Designing an antibody against a YfeK family protein

The target is a YfeK family protein from Pseudomonadota: MFNVIRISMMKRNALLFLLCTLFATPLLAKLNAHEEARIAAMLSALGEKKDLTFIRNGSSHNSEEAVSHLQLKLSKTRNRLDSAEQFIDNVASTSSVSGKPYLVRVDGKEETAQVFLHQLIAETDKTVKP

The starting antibody Fv, with its heavy and light chains each numbered sequentially: VH: QVQLVQSGAEVKKPGASVKVSCKASGYTYTISRIHWVRQAPGQGLEWMGRINILLGSTKYAPRLQDRVTMTRDTSTSTVYMELSSLRSEDTAVYYCAREQLIVLPFLDGELYWGQGTTVTVSS VL: DVVMTQSPLSLPVTLGQPASISCKSSQSLVDFLGGNGLNWFQQRPGQSPRRLIYKGSNLDSGVPDRFSGSGSGTDFTLKISRVEAEDVGVYYCMQDLHYPLTFGQGTRLEIK

The two are predicted to dock like this:
């Protein structure tokens, strides 16, 4: 009786460990060098927009402040990202605190940061090589 | 490994122009800003302006903005600084320096300097 | 323009002794993230400038830990805990928060 219970518990625990390691160790997302370069080029271009207002949680920021903030967010999230598009969509577009979208105002026109940054990276992609 | 190599010394007359080159090497040249800083003999450092390599956009020191032009040639990884209407007060060593605006995981954020280019303006 | 004022302008020091250089800015250098847009540069005789400190207190790569930066807002200090012969040169503070970028006048460090 004891030996059967011990063996059954050992096999169940070993199988549970194997399943946990298979579920608990999915491949971490990782930006490759090309995706890092795409994000860097986009953020560099953002910083050169002299009449841009970046709006987050009701606060207005100039283009260089926006770059500093987004670079800080990138530094805290890059190990969970596969692509520049994921950075735009999941990190750079909304407040993690309020869930509200970030806004960008240029020349009196306002749009979401998501729309603006996708347009911007498409433009800077013309200069980023594989 | 980033290196900035500047063009050689120049002797100019008042009223002429000078164009100093700064050739960069290294992985992330296109996402850098290149600054120009000059130093008159026995004097301190003066920031002249900078150029964003990706876009070619510039920012100039207000007291020089009417005489300075910065350009880049992406095919040769070279930045140029041109100073017009030279005066004796423009005699200086001219430095270029690379700023890495966006820090990448495998690249350092170091500020690299060219070796300097002596420009002498005399009659 | 942000005026950067260094003191002293000439600093004779005995080898192995500490040195301290003050830099004051005419405007606050605190950015919106709470960092300071203040840098320290060293220029050895006949050489290009070299950054020692960025954002007020961060040691740049390859800089000996006998160098340290402190201060916030408008008042900043560069310290060398034990001066060595290789430290001879001119030291500049520089602010990079406001355009145009501006340097202090320089402090010439010499061994007496």
């Amino acid at each position: 009786m004891f030996n059967v219970i011990r063996i059954s518990m050992m096999k169940r625990n070993a199988l549970l460990f194997l399943l946990c390691t298979l579920f608990a160790t999915p491949l971490l997302a990782k930006l490759n060098a090309h995706e890092e370069a795409r994000i860097a080029a986009m953020l560099s271009a953002l910083g050169e927009k002299k009449d841009l207002t970046f709006i987050r949680n009701g606060s207005s920021h100039n283009s260089e402040e926006a770059v500093s903030h987004l670079q800080l967010k990138l530094s805290k999230t890059r190990n969970r990202l596969d692509s520049a598009e994921q950075f735009i969509d999941n990190v750079a577009s909304t407040s993690s605190v309020s869930g509200k979208p970030y806004l960008v105002r240029v020349d009196g026109k306002e749009e979401t940061a998501q729309v603006f940054l996708h347009q911007l990276i498409a433009e800077t992609d013309k200069t980023v090589k594989p | 490994q980033v290196q900035l190599v500047q063009s050689g010394a120049e002797v100019k007359k008042p009223g002429a122009s000078v164009k100093v080159s700064c050739k960069a090497s290294g992985y992330t040249y296109t996402i850098s800003r290149i600054h120009w800083v000059r130093q008159a003999p026995g004097q301190g450092l003066e920031w002249m302006g900078r150029i964003n390599i990706l876009l070619g956009s510039t920012k100039y020191a207000p007291r020089l903005q009417d005489r300075v032009t910065m350009t880049r040639d992406t095919s040769t990884s070279t930045v140029y600084m041109e100073l017009s209407s030279l005066r004796s007060e423009d005699t200086a060593v001219y430095y270029c320096a690379r700023e890495q605006l966006i820090v990448l995981p495998f690249l350092d954020g170091e500020l690299y300097w060219g070796q300097g280019t002596t420009v002498t303006v005399s009659s | 323009d942000v005026v950067m004022t260094q003191s002293p302008l000439s600093l004779p020091v005995t080898l192995g002794q500490p040195a301290s250089i003050s830099c004051k800015s005419s405007q606050s250098l605190v950015d919106f993230l709470g960092g300071n847009g203040l840098n320290w540069f060293q220029q050895r005789p006949g050489q290009s400038p070299r950054r020692l400190i960025y954002k007020g207190s961060n040691l740049d790569s390859g800089v000996p830990d006998r160098f340290s930066g402190s201060g916030s807002g408008t008042d900043f200090t560069l310290k060398i805990s034990r001066v060595e012969a290789e430290d001879v040169g001119v030291y500049y503070c520089m602010q990079d928060l406001h355009y145009p970028l501006t340097f202090g006048q320089g402090t010439r460090l010499e061994i007496k």

Every structure and outcome here is a model's prediction about the interface, and none comes from an experiment.

The first candidate, heavy S57H, is less likely to bind than the starting design, by the model. Heavy Ser57 sits in CDR-H2 and forms a hydrogen bond with target Glu48. Histidine rests against the same glutamate without that bond, and the antibody shifts on the target. The ring may simply be too bulky for this spot. The starting design remains the template, the best design so far and the one that receives the next edit.

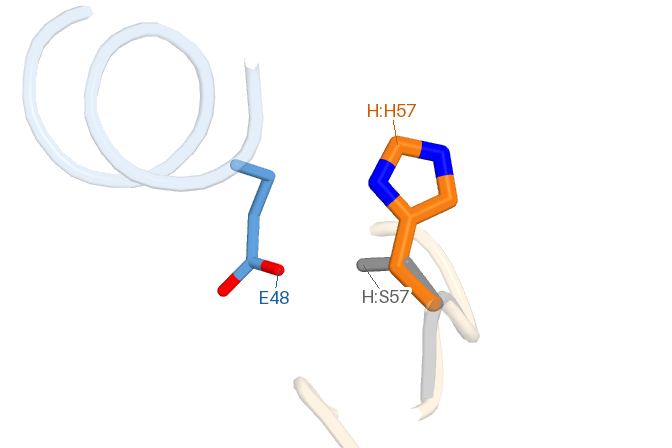
Heavy S57H beside target Glu48, with the old binder laid onto the new pose, the old side chain in gray, the new one in orange and target residues in blue. Throughout, dashed lines are the polar contacts of just the one model drawn; a bond that most other predictions lack is treated as absent in the text.

Heavy L104H, in CDR-H3, is computed to be unfavorable. Histidine lies against target Glu36 as leucine does, but its neighbors rearrange. Heavy Val103 loses its backbone hydrogen bond to target Gln71, and heavy Pro105 leaves target Glu36. New contacts with target Phe2, Arg6 and Ser44 apparently do not make up the difference.

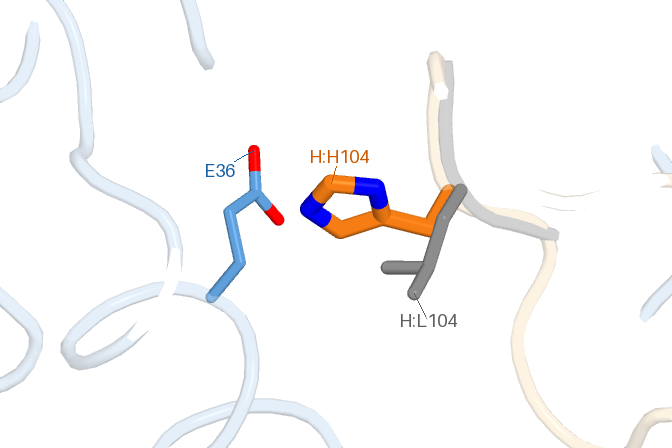
Heavy L104H and target Glu36, with the old binder laid onto the new pose.

With heavy L101E+I102V, the antibody is far less likely to bind, by the model. In the template, the backbone of heavy Leu101 hydrogen-bonds to target Gln71, while heavy Ile102 nestles against target Ala40, Leu43 and Gln71. The candidate cannot be placed reliably, so there are no new contacts to read. An added negative charge may be unwelcome on this glutamate-rich surface, but the two CDR-H3 edits cannot be judged separately.

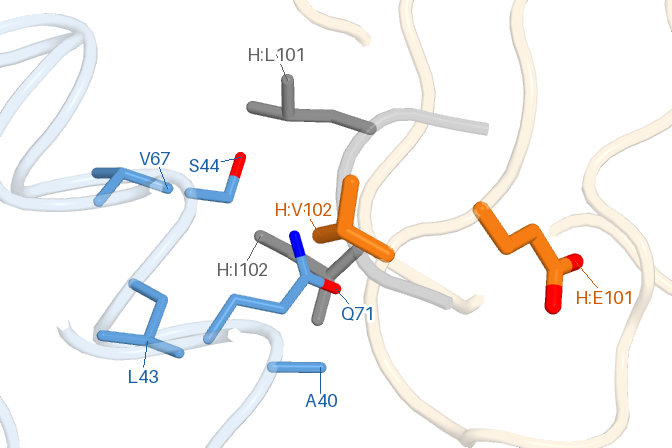
Heavy L101E+I102V laid onto the template's pose, among target Ala40, Leu43, Ser44, Val67 and Gln71.

Heavy I102T is computed to be strongly unfavorable. Threonine gives up isoleucine's contacts with target Ala40 and Leu43 and only grazes target Gln71. The antibody shifts, heavy Val103 moves onto target Ile39, Ala40 and Leu74, and heavy Arg33 loses its salt bridge to target Glu64. Threonine is smaller and more polar than isoleucine, which suggests that this patch of helix needs a substantial hydrophobic side chain to hold the loop in register.

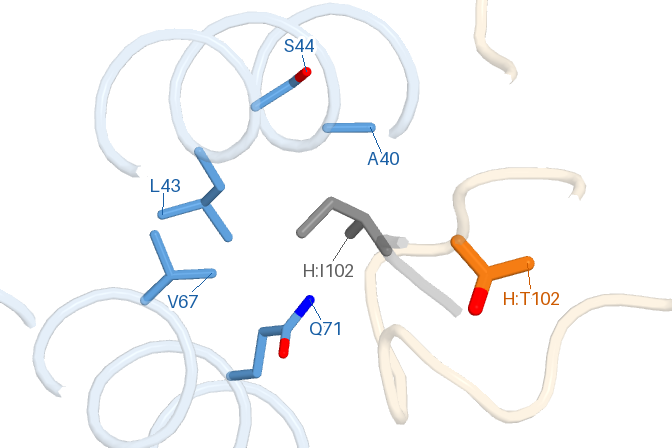
Heavy I102T with target Ala40, Leu43, Ser44, Val67 and Gln71.

The model rates heavy I102V+P105A as less likely to bind. Valine keeps the contacts with target Ala40 and Leu43 but no longer reaches target Gln71. Heavy Pro105 sits against target Glu36 and Arg78, whereas alanine only brushes the arginine. The pose shifts, and heavy Phe106 meets target Ser75. Lost contact surface or a more flexible loop could each explain the result.

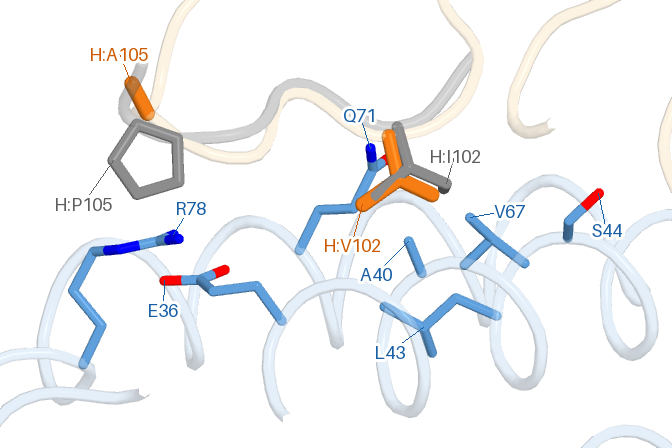
Heavy I102V+P105A with target residues including Glu36, Ala40, Leu43, Gln71 and Arg78.

Next comes heavy L54V+P105K, which is computed to be highly unfavorable. Heavy Leu54 in CDR-H2 touches target Ala41 and Thr127 in the template, and heavy Pro105 touches target Glu36 and Arg78. The model finds no dependable placement for the candidate. Valine has less reach than leucine, and lysine could bring a positive charge near target Arg78, but neither explanation is tested alone.

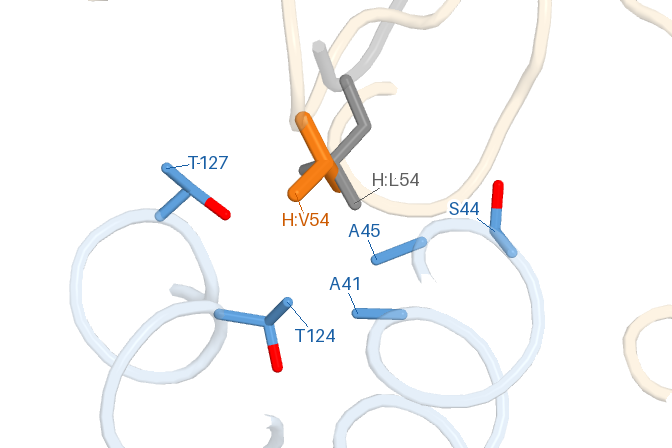
Heavy L54V with target Ala41, Ser44, Ala45, Thr124 and Thr127.

Heavy R33Y, in CDR-H1, makes binding less likely, by the model. The arginine forms salt bridges with target Glu48 and Glu64, while tyrosine makes only glancing contact with the former. The antibody shifts, and the backbone bond from heavy Leu101 to target Gln71 disappears. A neutral ring seems a poor substitute for a long, charged side chain that can span both carboxylates.

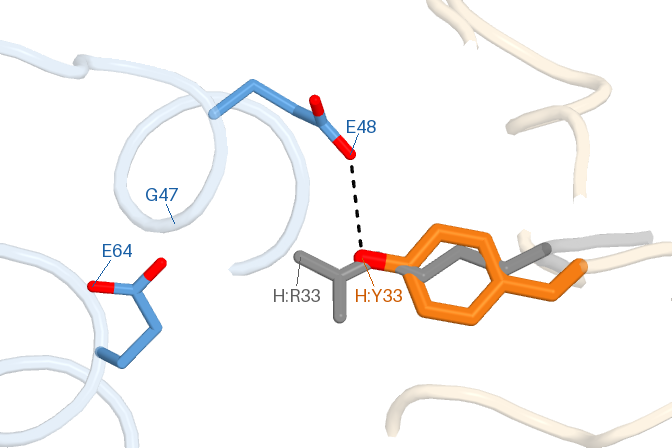
Heavy R33Y with target Gly47, Glu48 and Glu64.

The candidate carrying heavy L104N is much less likely to bind, by the model. Leucine leans on target Glu36, but asparagine finds no lasting partner, and the antibody adopts a different pose altogether. Taken with the histidine result, this suggests that a nonpolar side chain here helps seat CDR-H3. Glutamate has a hydrocarbon stem, so even a charged residue can offer leucine a surface.

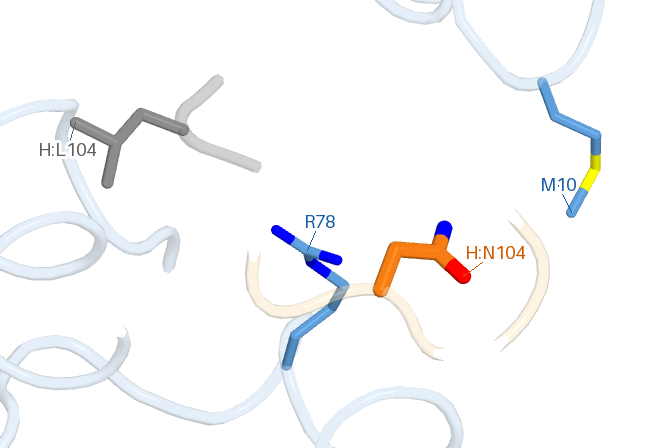
Heavy L104N with target Met10 and Arg78, the old binder laid onto the new pose.

Heavy S57A is computed to be favorable. Serine's hydrogen bond to target Glu48 gives way to simple contact between alanine and that residue. The glutamate already has polar partners in heavy Arg33, Arg50 and Asn52, so the hydroxyl may add little. Since histidine also drops the bond and fares worse, small size looks like the useful property. This candidate becomes the template.

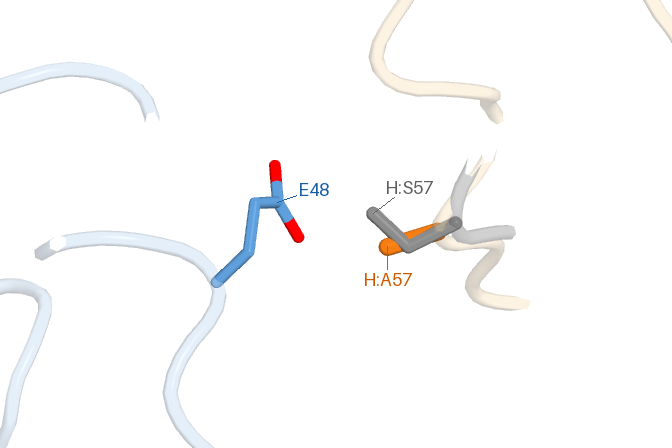
Heavy S57A beside target Glu48.

Adding heavy I31F+L101T makes the antibody more likely to bind, by the model. In CDR-H1, heavy Phe31 keeps isoleucine's contacts with target Ala40 and Ala41 and extends to target Ala37. Alanines leave a low, nonpolar face on a helix, which plausibly suits a flat ring. Heavy Thr101 preserves the backbone bond to target Gln71, and heavy Ile102 gains contact with target Ser44. Either edit could be responsible, and both pass into the template.

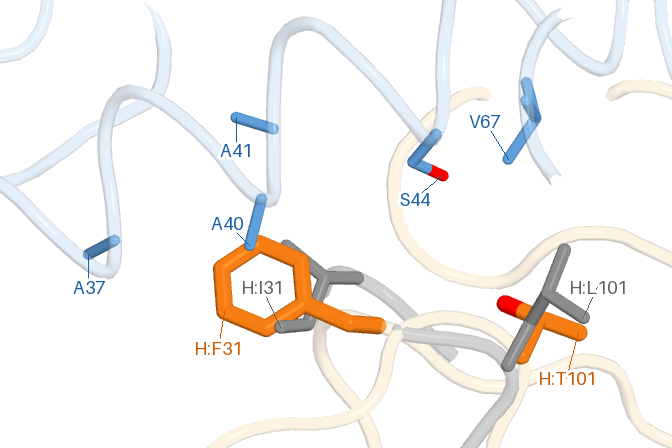
Heavy I31F+L101T with target Ala37, Ala40, Ala41, Ser44 and Val67.

Heavy V103P, in CDR-H3, is computed to be unfavorable. Valine's backbone hydrogen bond to target Gln71 is lost, and proline only skims target Gln71 and Arg78. Proline has no backbone amide hydrogen to donate and also restricts the shape of a loop, so either property could account for the missing bond.

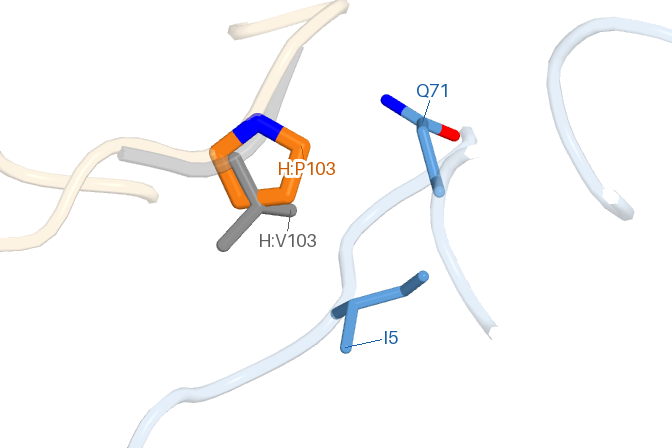
Heavy V103P with target Ile5 and Gln71.

By the model, heavy R33K leaves the antibody less likely to bind. Lysine keeps the positive charge, yet the salt bridges to target Glu48 and Glu64 dwindle to a faint touch on the former. As the pose shifts, heavy Thr101 loses its bond to target Gln71 and heavy Phe106 leaves target Glu36. Charge alone appears insufficient: arginine's broad guanidinium group can engage two acids in a way that neither lysine nor tyrosine reproduces here.

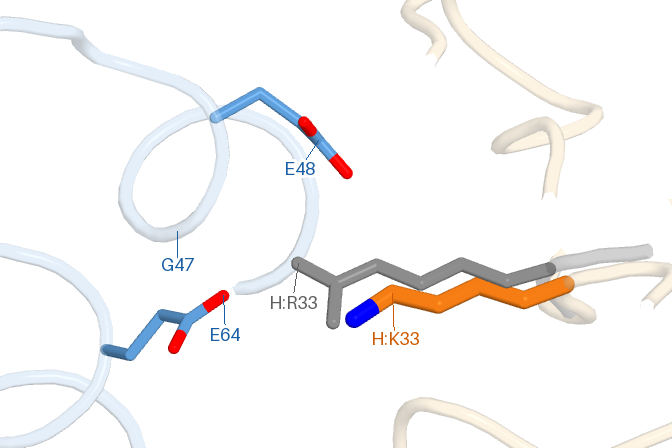
Heavy R33K with target Gly47, Glu48 and Glu64.

The edit heavy T101Q is computed to be favorable. Glutamine retains threonine's backbone bond to target Gln71, and it also lies against target Ser44, forming hydrogen bonds with both its side chain and its backbone. Heavy Arg33 gains a bond to the backbone of target Gly47. The longer, neutral amide probably reaches polar groups that threonine cannot and that leucine's side chain has no means of bonding with. Heavy Gln101 joins the template.

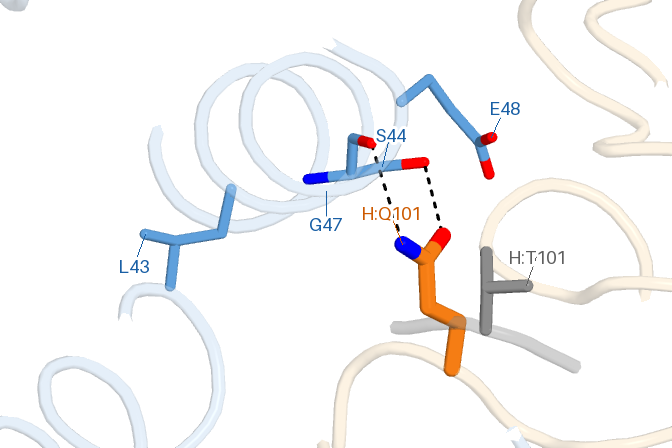
Heavy T101Q with target Leu43, Ser44, Gly47 and Glu48.

On this template, heavy I102V+P105A is computed to be unfavorable, as it is on the starting design. This time valine keeps all of isoleucine's partners, target Ala40, Leu43, Ser44 and Gln71. Alanine stays against target Arg78 but loses proline's contact with target Glu36. Such a modest change explains the result only partly, and looser packing or a less rigid loop may contribute.

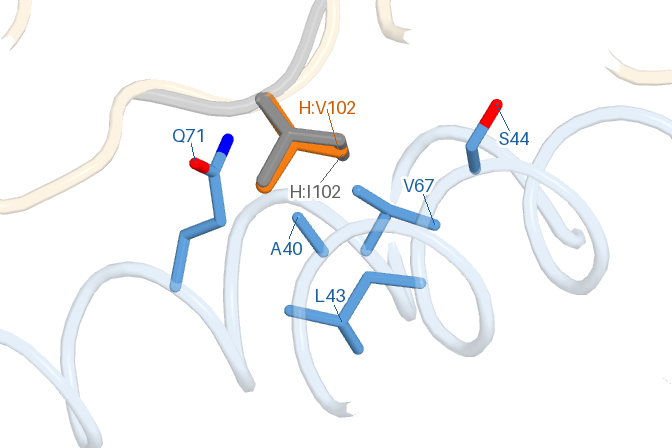
Heavy I102V with target Ala40, Leu43, Ser44, Val67 and Gln71.

With heavy E110D, the antibody is about as likely to bind as the template, by the model. Neither glutamate nor aspartate makes a persistent target contact from this CDR-H3 position, so shortening the side chain while keeping its charge presumably changes little. The edit is not carried forward.

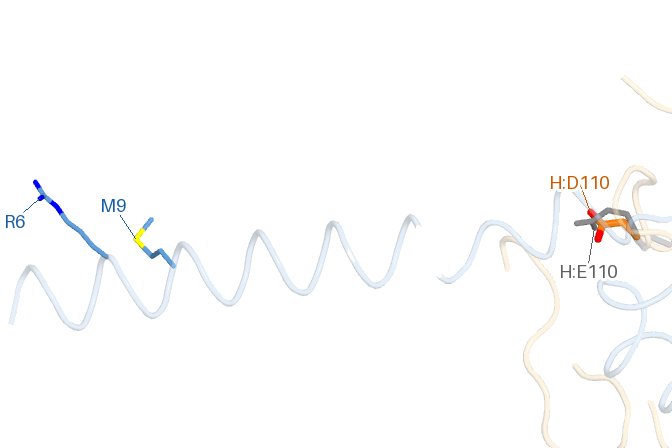
Heavy E110D with target Arg6 and Met9.

Heavy E99L+L104D is computed to be strongly unfavorable. In the template's CDR-H3, heavy Glu99 touches target Phe2 and hydrogen-bonds to the backbone of target Asn3, while heavy Leu104 rests on target Glu36 and Ala40. Neither replacement holds a stable contact. The antibody shifts, and heavy Gln101 loses its hold on target Ser44. Leucine's side chain cannot form a hydrogen bond, and aspartate may be repelled by target Glu36, though each edit's share is unknown.

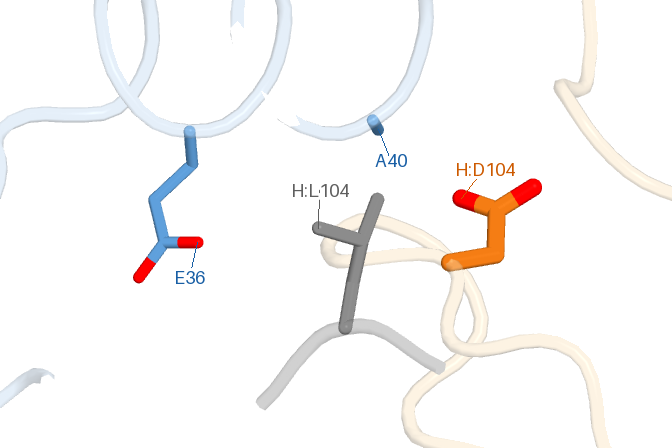
Heavy L104D with target Glu36 and Ala40.

The model finds heavy E99H+I102V far less likely to bind. Histidine loses glutamate's contacts with target Phe2 and Asn3, and valine leaves target Ala40, Leu43 and Ser44, scarcely reaching target Gln71. In the shifted pose, heavy Arg50 loses a salt bridge to target Glu64 and heavy Leu55 leaves target Glu48. Both candidates that replace heavy Glu99 fare badly, which hints that it matters, but each carries a second edit.

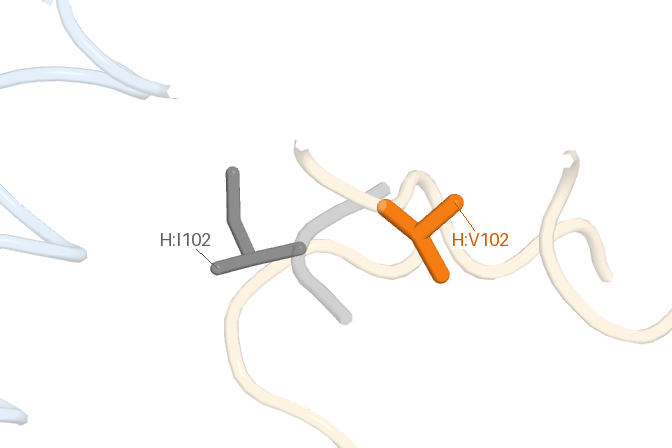
Heavy I102V, with the old binder laid onto the new pose.

The best design is therefore the template carrying heavy I31F+S57A+L101Q. By the model, it is far more likely to bind than the starting design, and its interface is predicted with confidence.

Its sequence is: VH: QVQLVQSGAEVKKPGASVKVSCKASGYTYTFSRIHWVRQAPGQGLEWMGRINILLGATKYAPRLQDRVTMTRDTSTSTVYMELSSLRSEDTAVYYCAREQQIVLPFLDGELYWGQGTTVTVSS VL: DVVMTQSPLSLPVTLGQPASISCKSSQSLVDFLGGNGLNWFQQRPGQSPRRLIYKGSNLDSGVPDRFSGSGSGTDFTLKISRVEAEDVGVYYCMQDLHYPLTFGQGTRLEIK

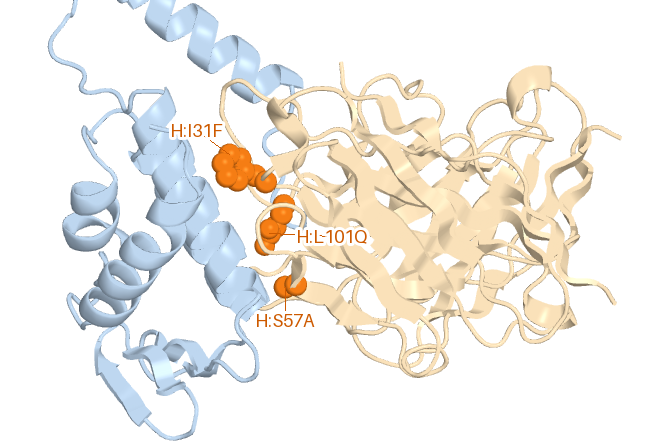
The whole final complex, with the target in pale blue, the binder in pale orange and the side chains changed by heavy I31F+S57A+L101Q as orange spheres.

The predictions favor a binder that covers the target helix around Ala37, Ala40, Ala41 and Leu43 with hydrophobic side chains. That means isoleucine at heavy 102, leucine at heavy 104 and possibly phenylalanine at heavy 31, which is tested only in a pair. Target Glu48 and Glu64 call for arginine at heavy 33, supported by heavy Arg50, with a small alanine nearby at heavy 57. Glutamine at heavy 101 suits target Ser44, and the backbones of heavy 101 and 103 should stay able to bond with target Gln71. Light Phe32, Leu33 and Tyr99 add contacts around target Glu64 to His69, though no edit probes them.

The same predictions argue against polar replacements at heavy 102 or 104, a bulky ring at heavy 57, proline at heavy 103, and lysine or tyrosine at heavy 33. They also lean toward keeping heavy Leu54, Glu99 and Pro105, on the weaker evidence of paired edits.